Side-chain substitutions in an antibody Fv designed against a Vibrio acyl-CoA synthetase

The target is an acyl-CoA synthetase from Vibrio: MKKVTVLATALLLSSTAFASTQLNNSATSITTEGFATQEQAMNAGYTLMDEINQMTSSELAKKLPITAYTVSYNSVEVKDIEMHIEAFSKKRGEVQYRAVVDVDYQYESRDS

The starting Fv has a heavy chain (HC) and a light chain (LC), each numbered sequentially: VH: QVQLVQSGAEVKKPGSSVKVSCKASGGTLSNYHVSWVRQAPGQGLEYLGEVFPYDGSTNYNKKFKGRVTITADKSTSTAYMELSSLRSEDTAVYYCARDGDSRTLQADALAYWGQGTMVTVSS VL: DVVMTQSPLSLPVTLGQPASISCRSSQSYSIDWRKIFFNWFQQRPGQSPRRLIYKVSNRDSGVPDRFSGSGSGTDFTLKISRVEAEDVGVYYCMQGLHEPYTFGQGTKLEIK

Structure prediction before any mutation:
């Protein structure tokens, strides 16, 4: 009687192949505080965009939301960044403006 | 809870180098930044830099450009800080600190501190 | 570098009375994203620093509820509702948004 256990063990080792690097695409939105004018909101948005665009990959890895267990801090890259202004109100007759900065980024990770 | 144990006090001559170790017990360093902060006698806190042991990436305070090297050995759960071209102004207590246990790694810096290592630079 | 300016630098307080320590940043922290990088540390005499407050207002594990943090924009505050003898030490604010991380000068709290 041949032992099938060896083939199953070898197959399990090959099917449980070593954890591989994954490329992740992610997005987040960062909002400014509220301002009385759209121009104030836009200027705050530009400042935030400039801050993000000046960050190194390692800085981005610490500042952007990343939920992977193990991340390559050298792999984080902003793929797109744009801003829009939204009007909002928390009380009737009171309108404020804020910038919403949308950041699309990539990073490499290993799970387990 | 992780504990960081640093190497003992050192007395060095100007122009030499010092290498301080920081070993983790009750936890790991692999997926956490290890930062180095110093404090001259009677003075405040000054950040030197950090390493991420998993990939070896570093960030250094540009004030120490070319003089500081921060490394880690994952297999021994130990981080190292080496400061070269020592001056009397480098006399300080040197601390290591690790990130907190947050799964997102975001904004959880300097949660656990070593006991400090006194480095004295004198002729 | 982001400059963190603490006030006062020396704070004598009577046991059981409240204490308040201010920190002004050269960088605005008005939005939630930027606030997650603002911390307070305590250093008791002869001891290593200890993280006390993270993300402006969150107490670290084991920190008594008499400690509270608040603030936005450029101005941040650490409050102790009732000072106890064990609170003697130096308190530092810190920003971790822009490399290098920077600390305030420290505020020495003493019992008078």

All structures and binding effects described here are computed predictions, not experimental observations.

The LC p.Trp33Tyr + p.His98Gln variant, set against the starting design, is predicted to be a weaker binder. LC Trp33, in CDR-L1, lies against target Ile30, Leu48, Met55 and Lys63 and hydrogen bonds to the Lys63 backbone, while LC His98 rests on target Glu51. The smaller tyrosine may cover this largely nonpolar patch less well, but the variant cannot be placed reliably, and either mutation could be responsible.

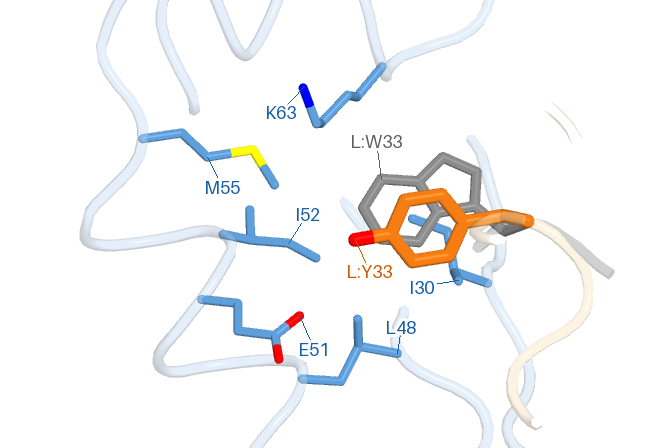
LC p.Trp33Tyr is shown with the old side chain in gray, the new one in orange and target residues, including Ile30, Leu48, Met55 and Lys63, in blue. Each close-up shows one of several predicted models, with close polar atoms joined by dashes; the text goes by what most predictions agree on, which may be fewer bonds.

HC p.Asp55Glu + LC p.Tyr101Val yields a binder expected to grip the target about as firmly as the starting design, which is retained. In CDR-H2, HC Glu55 preserves the aspartate's hydrogen bond to the target Tyr73 backbone and adds packing and hydrogen bonding with target Ser72. LC Val101 gives up the tyrosine's hydrogen bond to target Lys62, and CDR-L1 loses contacts, including the salt bridge from LC Arg34 to target Glu51. Gains and losses may cancel.

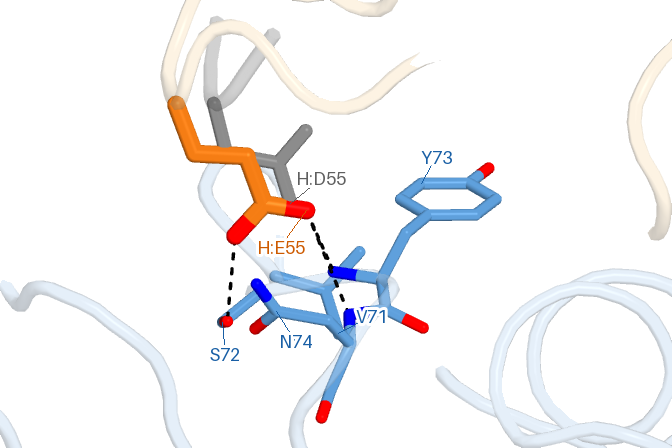
HC p.Asp55Glu is shown beside target Ser72, Tyr73 and Asn74.

In the LC p.Ile31Ser + p.Leu97Ile variant, predicted recognition roughly equals that of the starting design, and neither mutation is kept. LC Ile31 contacts target Thr31, Thr32 and Leu48, whereas the smaller serine only grazes target Ile30. In CDR-L3, LC Leu97 leans on target Lys63, and its replacement hydrogen bonds to that lysine through the backbone. Neither original side chain appears essential.

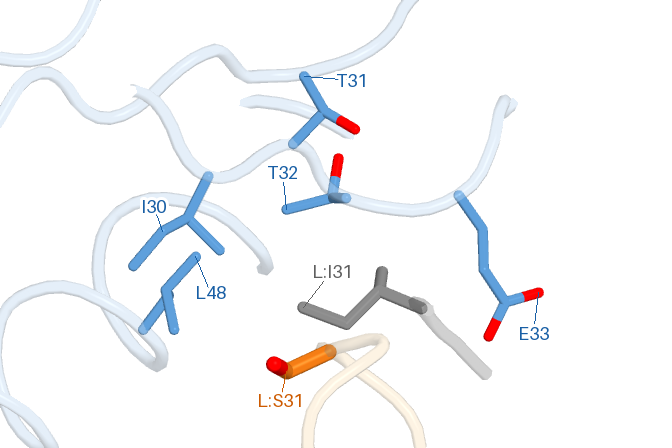
LC p.Ile31Ser is shown with target Ile30, Thr31, Thr32 and Leu48.

The computed outcome of HC p.Leu110Phe + LC p.Asp32Glu is improved engagement, and this variant becomes the best design so far. Neither position, in CDR-H3 and CDR-L1 respectively, touches the target consistently before or after mutation, so the contacts do not explain the gain. An indirect effect on loop shape is possible.

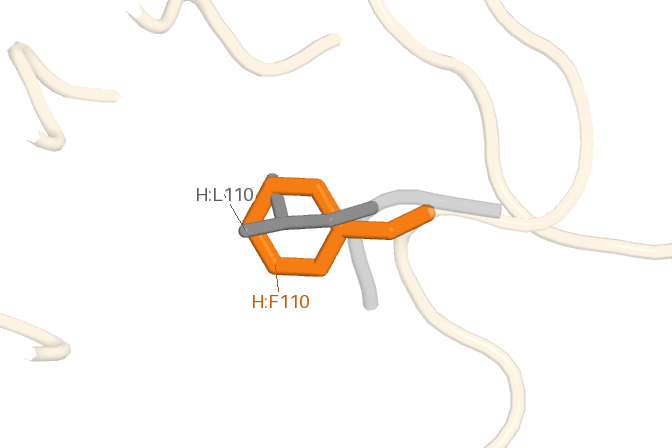
HC p.Leu110Phe is shown with no target residue near enough to draw.

As far as binding goes, HC p.Thr104Phe + LC p.Trp33Tyr is predicted to be strongly detrimental relative to the best design so far. HC Thr104, in CDR-H3, only brushes target Ile66 and Thr67, and no dependable structure shows where phenylalanine would sit. Replacing LC Trp33 again accompanies a loss, suggesting that its broad indole ring suits the patch around target Ile30 and Leu48, although the mutation is not tested alone.

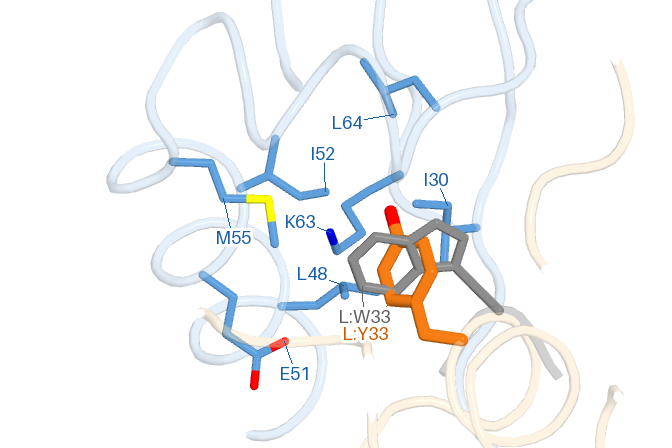
LC p.Trp33Tyr is overlaid on the earlier design's pose, near target Ile30, Leu48, Met55 and Lys63.

The HC p.Arg103Leu + LC p.Ile31Ser variant is modelled as roughly equivalent to the best design so far and is not adopted. Arginine and leucine at HC position 103 both merely skim target Ile66 and Thr67, so the charge probably contributes little. LC Ser31 retains the isoleucine's contact with target Thr32 but not with Leu48, and LC Trp33 loses its packing against target Met55.

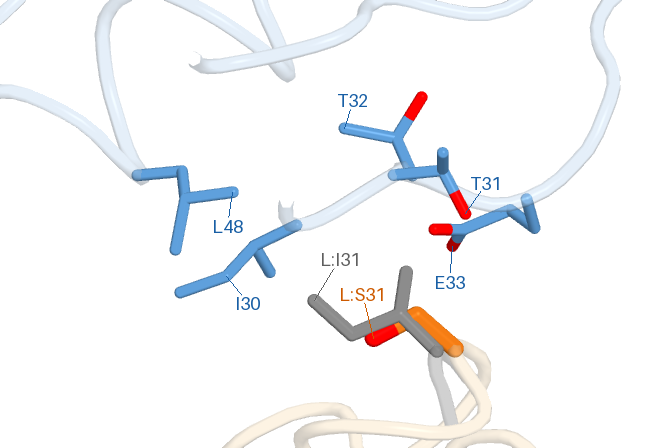
LC p.Ile31Ser is shown near target Thr32, Glu33 and Leu48.

HC p.Ser57Asn + LC p.Gly96Leu yields a binder predicted to hold the target about as firmly as the best design so far, which stands. HC Ser57 lightly touches target Tyr73 and Asn74, while the longer asparagine hydrogen bonds to target Ser58. LC position 96 bonds to target Lys63 through its backbone with either residue. The loss of contacts between HC Glu50 and target Lys62, and between LC Tyr101 and target Lys63, may offset the new bond.

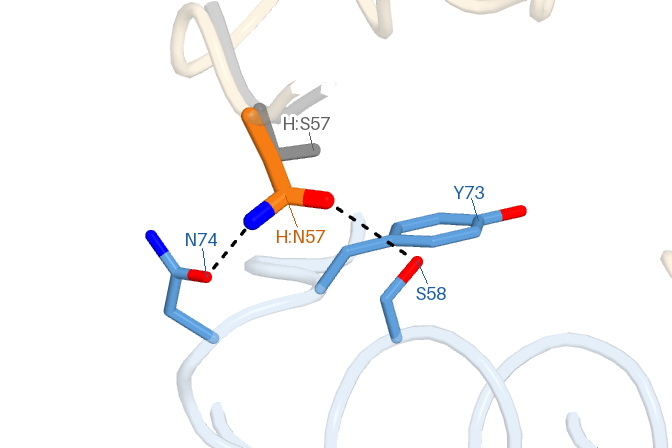
HC p.Ser57Asn is shown with target Ser58, Tyr73 and Asn74.

In the LC p.Phe37Leu + p.Glu99Arg variant, predicted recognition is far poorer than in the best design so far. LC Phe37 lies against target Lys63 and LC Glu99 against target Glu59, but their replacements cannot be located with confidence. Leucine removes an aromatic face from the lysine, and arginine might be repelled by target Lys62 and Lys63; either could contribute.

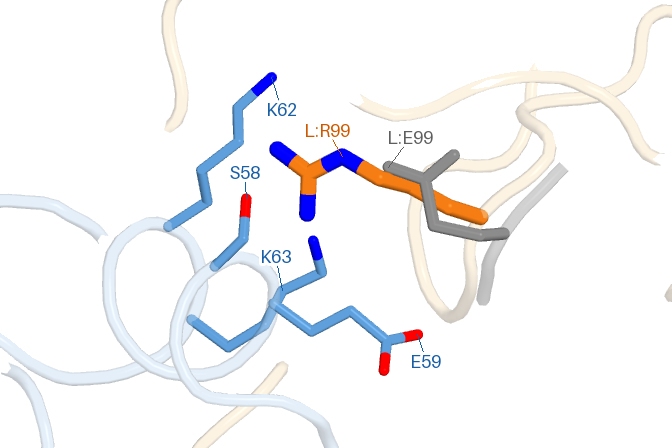
LC p.Glu99Arg is overlaid on the earlier design's pose, beside target Glu59, Lys62 and Lys63.

The modelled outcome of HC p.Asp55Pro + LC p.Arg34Gly is a large loss of engagement, with no reliable bound arrangement. Proline cannot reproduce the aspartate's side-chain hydrogen bond to the target Tyr73 backbone and may distort CDR-H2. Glycine removes the charge that pairs with target Glu51 and may loosen CDR-L1. Both mutations are discarded.

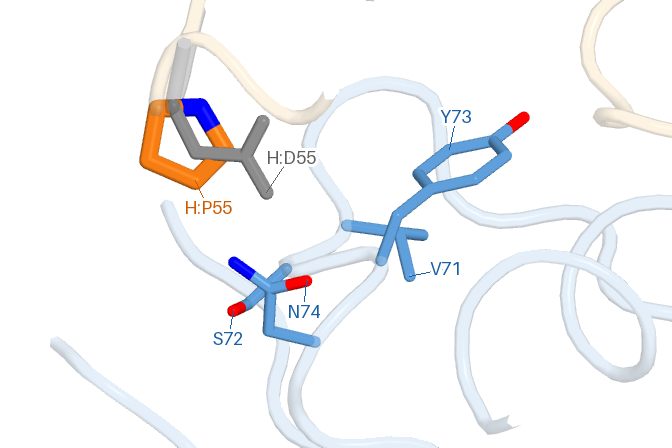
HC p.Asp55Pro is overlaid on the earlier design's pose, next to target Val71 through Asn74.

For target binding, LC p.Ile31Ser + p.Glu99Leu is predicted to be beneficial, and both mutations are carried forward. LC Ser31 again keeps contact with target Thr32 and gives up Leu48. LC Leu99 rests on target Glu59 as the glutamate does, but without bringing negative charges together. CDR-H2 gains contacts with target Ser58 and Ser72, although the LC loses some with target Met55 and Lys62. Since the serine appears earlier in neutral variants, relief of repulsion is a plausible explanation, but the leucine's effect is not isolated.

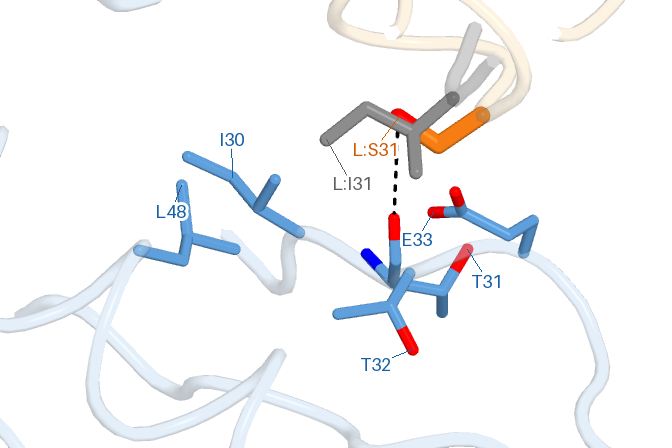
LC p.Ile31Ser is shown alongside target Ile30 through Glu33 and Leu48.

The HC p.Asp55Glu + p.Ala109Arg variant, set against this new best design, is a much weaker predicted binder. HC Asp55 now lies against target Ser72 and hydrogen bonds to the backbone of Tyr73 and Asn74, while HC Ala109 just reaches target Lys62. The variant gives no trustworthy complex. Because HC Glu55 is tolerated in an earlier background, suspicion falls on the bulky, positive arginine near that lysine.

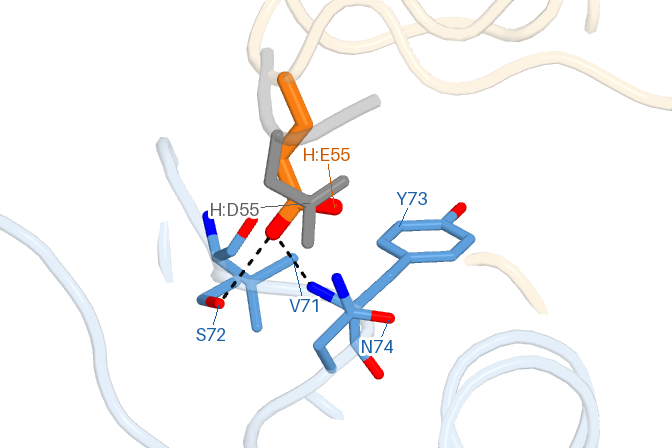
HC p.Asp55Glu is shown with target Val71 through Asn74.

HC p.Asp55Phe + LC p.Arg34Trp yields a binder expected to grip far less firmly than the best design so far. HC Phe55 settles against target Thr70, Val71 and Ser72 but cannot supply the aspartate's hydrogen bonds. LC Trp34 forfeits the salt bridge to target Glu51 and finds no lasting partner. The Fv shifts, and HC Tyr54 loses its packing on target Val71 and its hydrogen bond to Arg110. Aromatic bulk seems a poor substitute for these polar contacts.

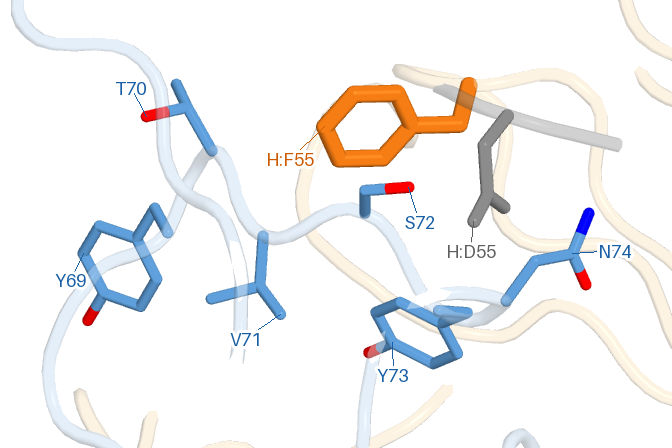
HC p.Asp55Phe is shown against target Tyr69 through Asn74.

In the HC p.Ser30Arg + p.His33Ala variant, computed recognition improves on the best design so far, and both CDR-H1 mutations are kept. Unlike the serine, which has no stable contact, HC Arg30 hydrogen bonds to the target Ser112 backbone, despite approaching the like charge of target Arg110. HC Ala33 largely surrenders the histidine's packing against target Lys62 and Tyr73. HC Glu50 also loses packing on Lys62, but HC Asp99 gains a salt bridge to it, and HC Leu105 packs against target Ile66. The alanine may make room for this rearrangement, though credit cannot be divided between the mutations.

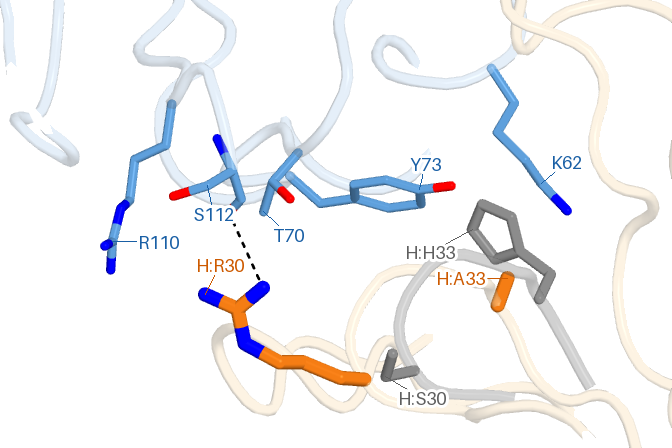
HC p.Ser30Arg + p.His33Ala is shown with target Lys62, Tyr73, Arg110 and Ser112.

The predicted outcome of HC p.Arg103Thr + p.Thr104Ile is essentially unchanged engagement, so the best design so far remains. HC Thr103 replaces the arginine's glancing contacts with packing and a main-chain hydrogen bond to target Ala68. HC Ile104, lacking a hydroxyl, loses the threonine's hydrogen bond to target Thr67. CDR-H3 appears to trade one attachment for another.

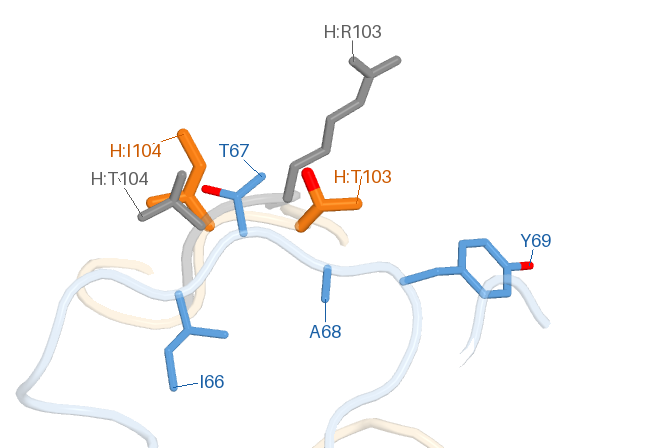
HC p.Arg103Thr + p.Thr104Ile is shown beside target Ile66 through Tyr69.

As far as binding goes, HC p.Asp55Ser + LC p.Leu99Val is modelled as detrimental and is not kept. HC Ser55 still touches target Ser72 but lacks the aspartate's hydrogen bonds to it and to the backbone of Tyr73 and Asn74. LC Val99 scarcely reaches target Glu59, on which leucine rests. Both replacements may be too short, and new packing elsewhere does not appear to compensate.

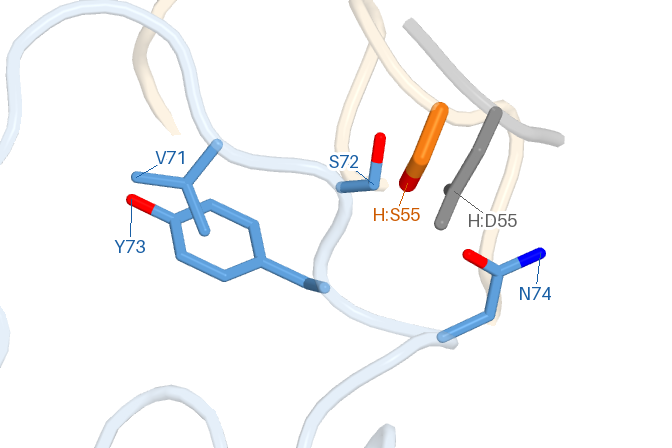
HC p.Asp55Ser is shown near target Ser72, Tyr73 and Asn74.

The best design overall combines HC p.Ser30Arg + p.His33Ala + p.Leu110Phe with LC p.Ile31Ser + p.Asp32Glu + p.Glu99Leu. It is predicted to bind far better than the starting design, and its interface is modelled with confidence.

Its sequence is: VH: QVQLVQSGAEVKKPGSSVKVSCKASGGTLRNYAVSWVRQAPGQGLEYLGEVFPYDGSTNYNKKFKGRVTITADKSTSTAYMELSSLRSEDTAVYYCARDGDSRTLQADAFAYWGQGTMVTVSS VL: DVVMTQSPLSLPVTLGQPASISCRSSQSYSSEWRKIFFNWFQQRPGQSPRRLIYKVSNRDSGVPDRFSGSGSGTDFTLKISRVEAEDVGVYYCMQGLHLPYTFGQGTKLEIK

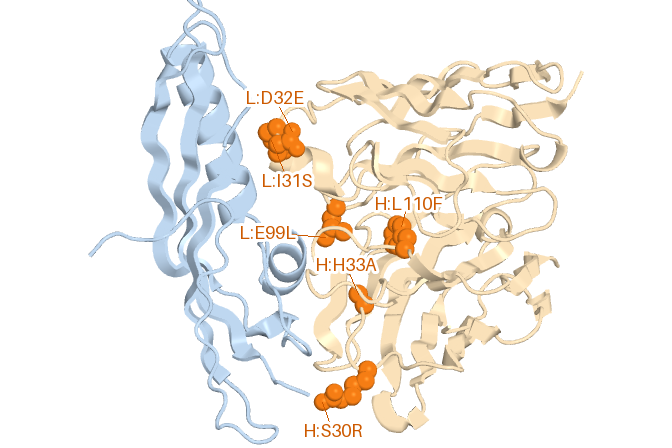
The final complex is shown with the target in pale blue, the binder in pale orange and side chains that differ from the start as orange spheres.

The predictions favor a binder that engages target Lys62 and Lys63 together with the stretch from Ile66 to Asn74. Acidic HC Glu50 and Asp99 pair with Lys62, while HC Gln106 and LC Phe37, Leu97 and Tyr101 surround Lys63. HC Phe52, Tyr54 and Leu105 provide aromatic and aliphatic packing around target Val71 and Tyr73. HC position 55 appears best served by a carboxylate that accepts hydrogen bonds from the target backbone, LC position 33 by tryptophan over target Ile30 and Leu48, and LC position 99 by an uncharged leucine against target Glu59. LC Arg34 complements target Glu51, although one variant loses that bridge at no net predicted cost. A long arginine at HC position 30 is favored together with a small alanine at HC position 33.

The predictions disfavor variants carrying proline, phenylalanine or serine at HC position 55, tyrosine at LC position 33, glycine or tryptophan at LC position 34, leucine at LC position 37, valine at LC position 99, or arginine near the target lysines at HC position 109 or LC position 99. Since every variant pairs two mutations, these preferences for individual positions remain inferences.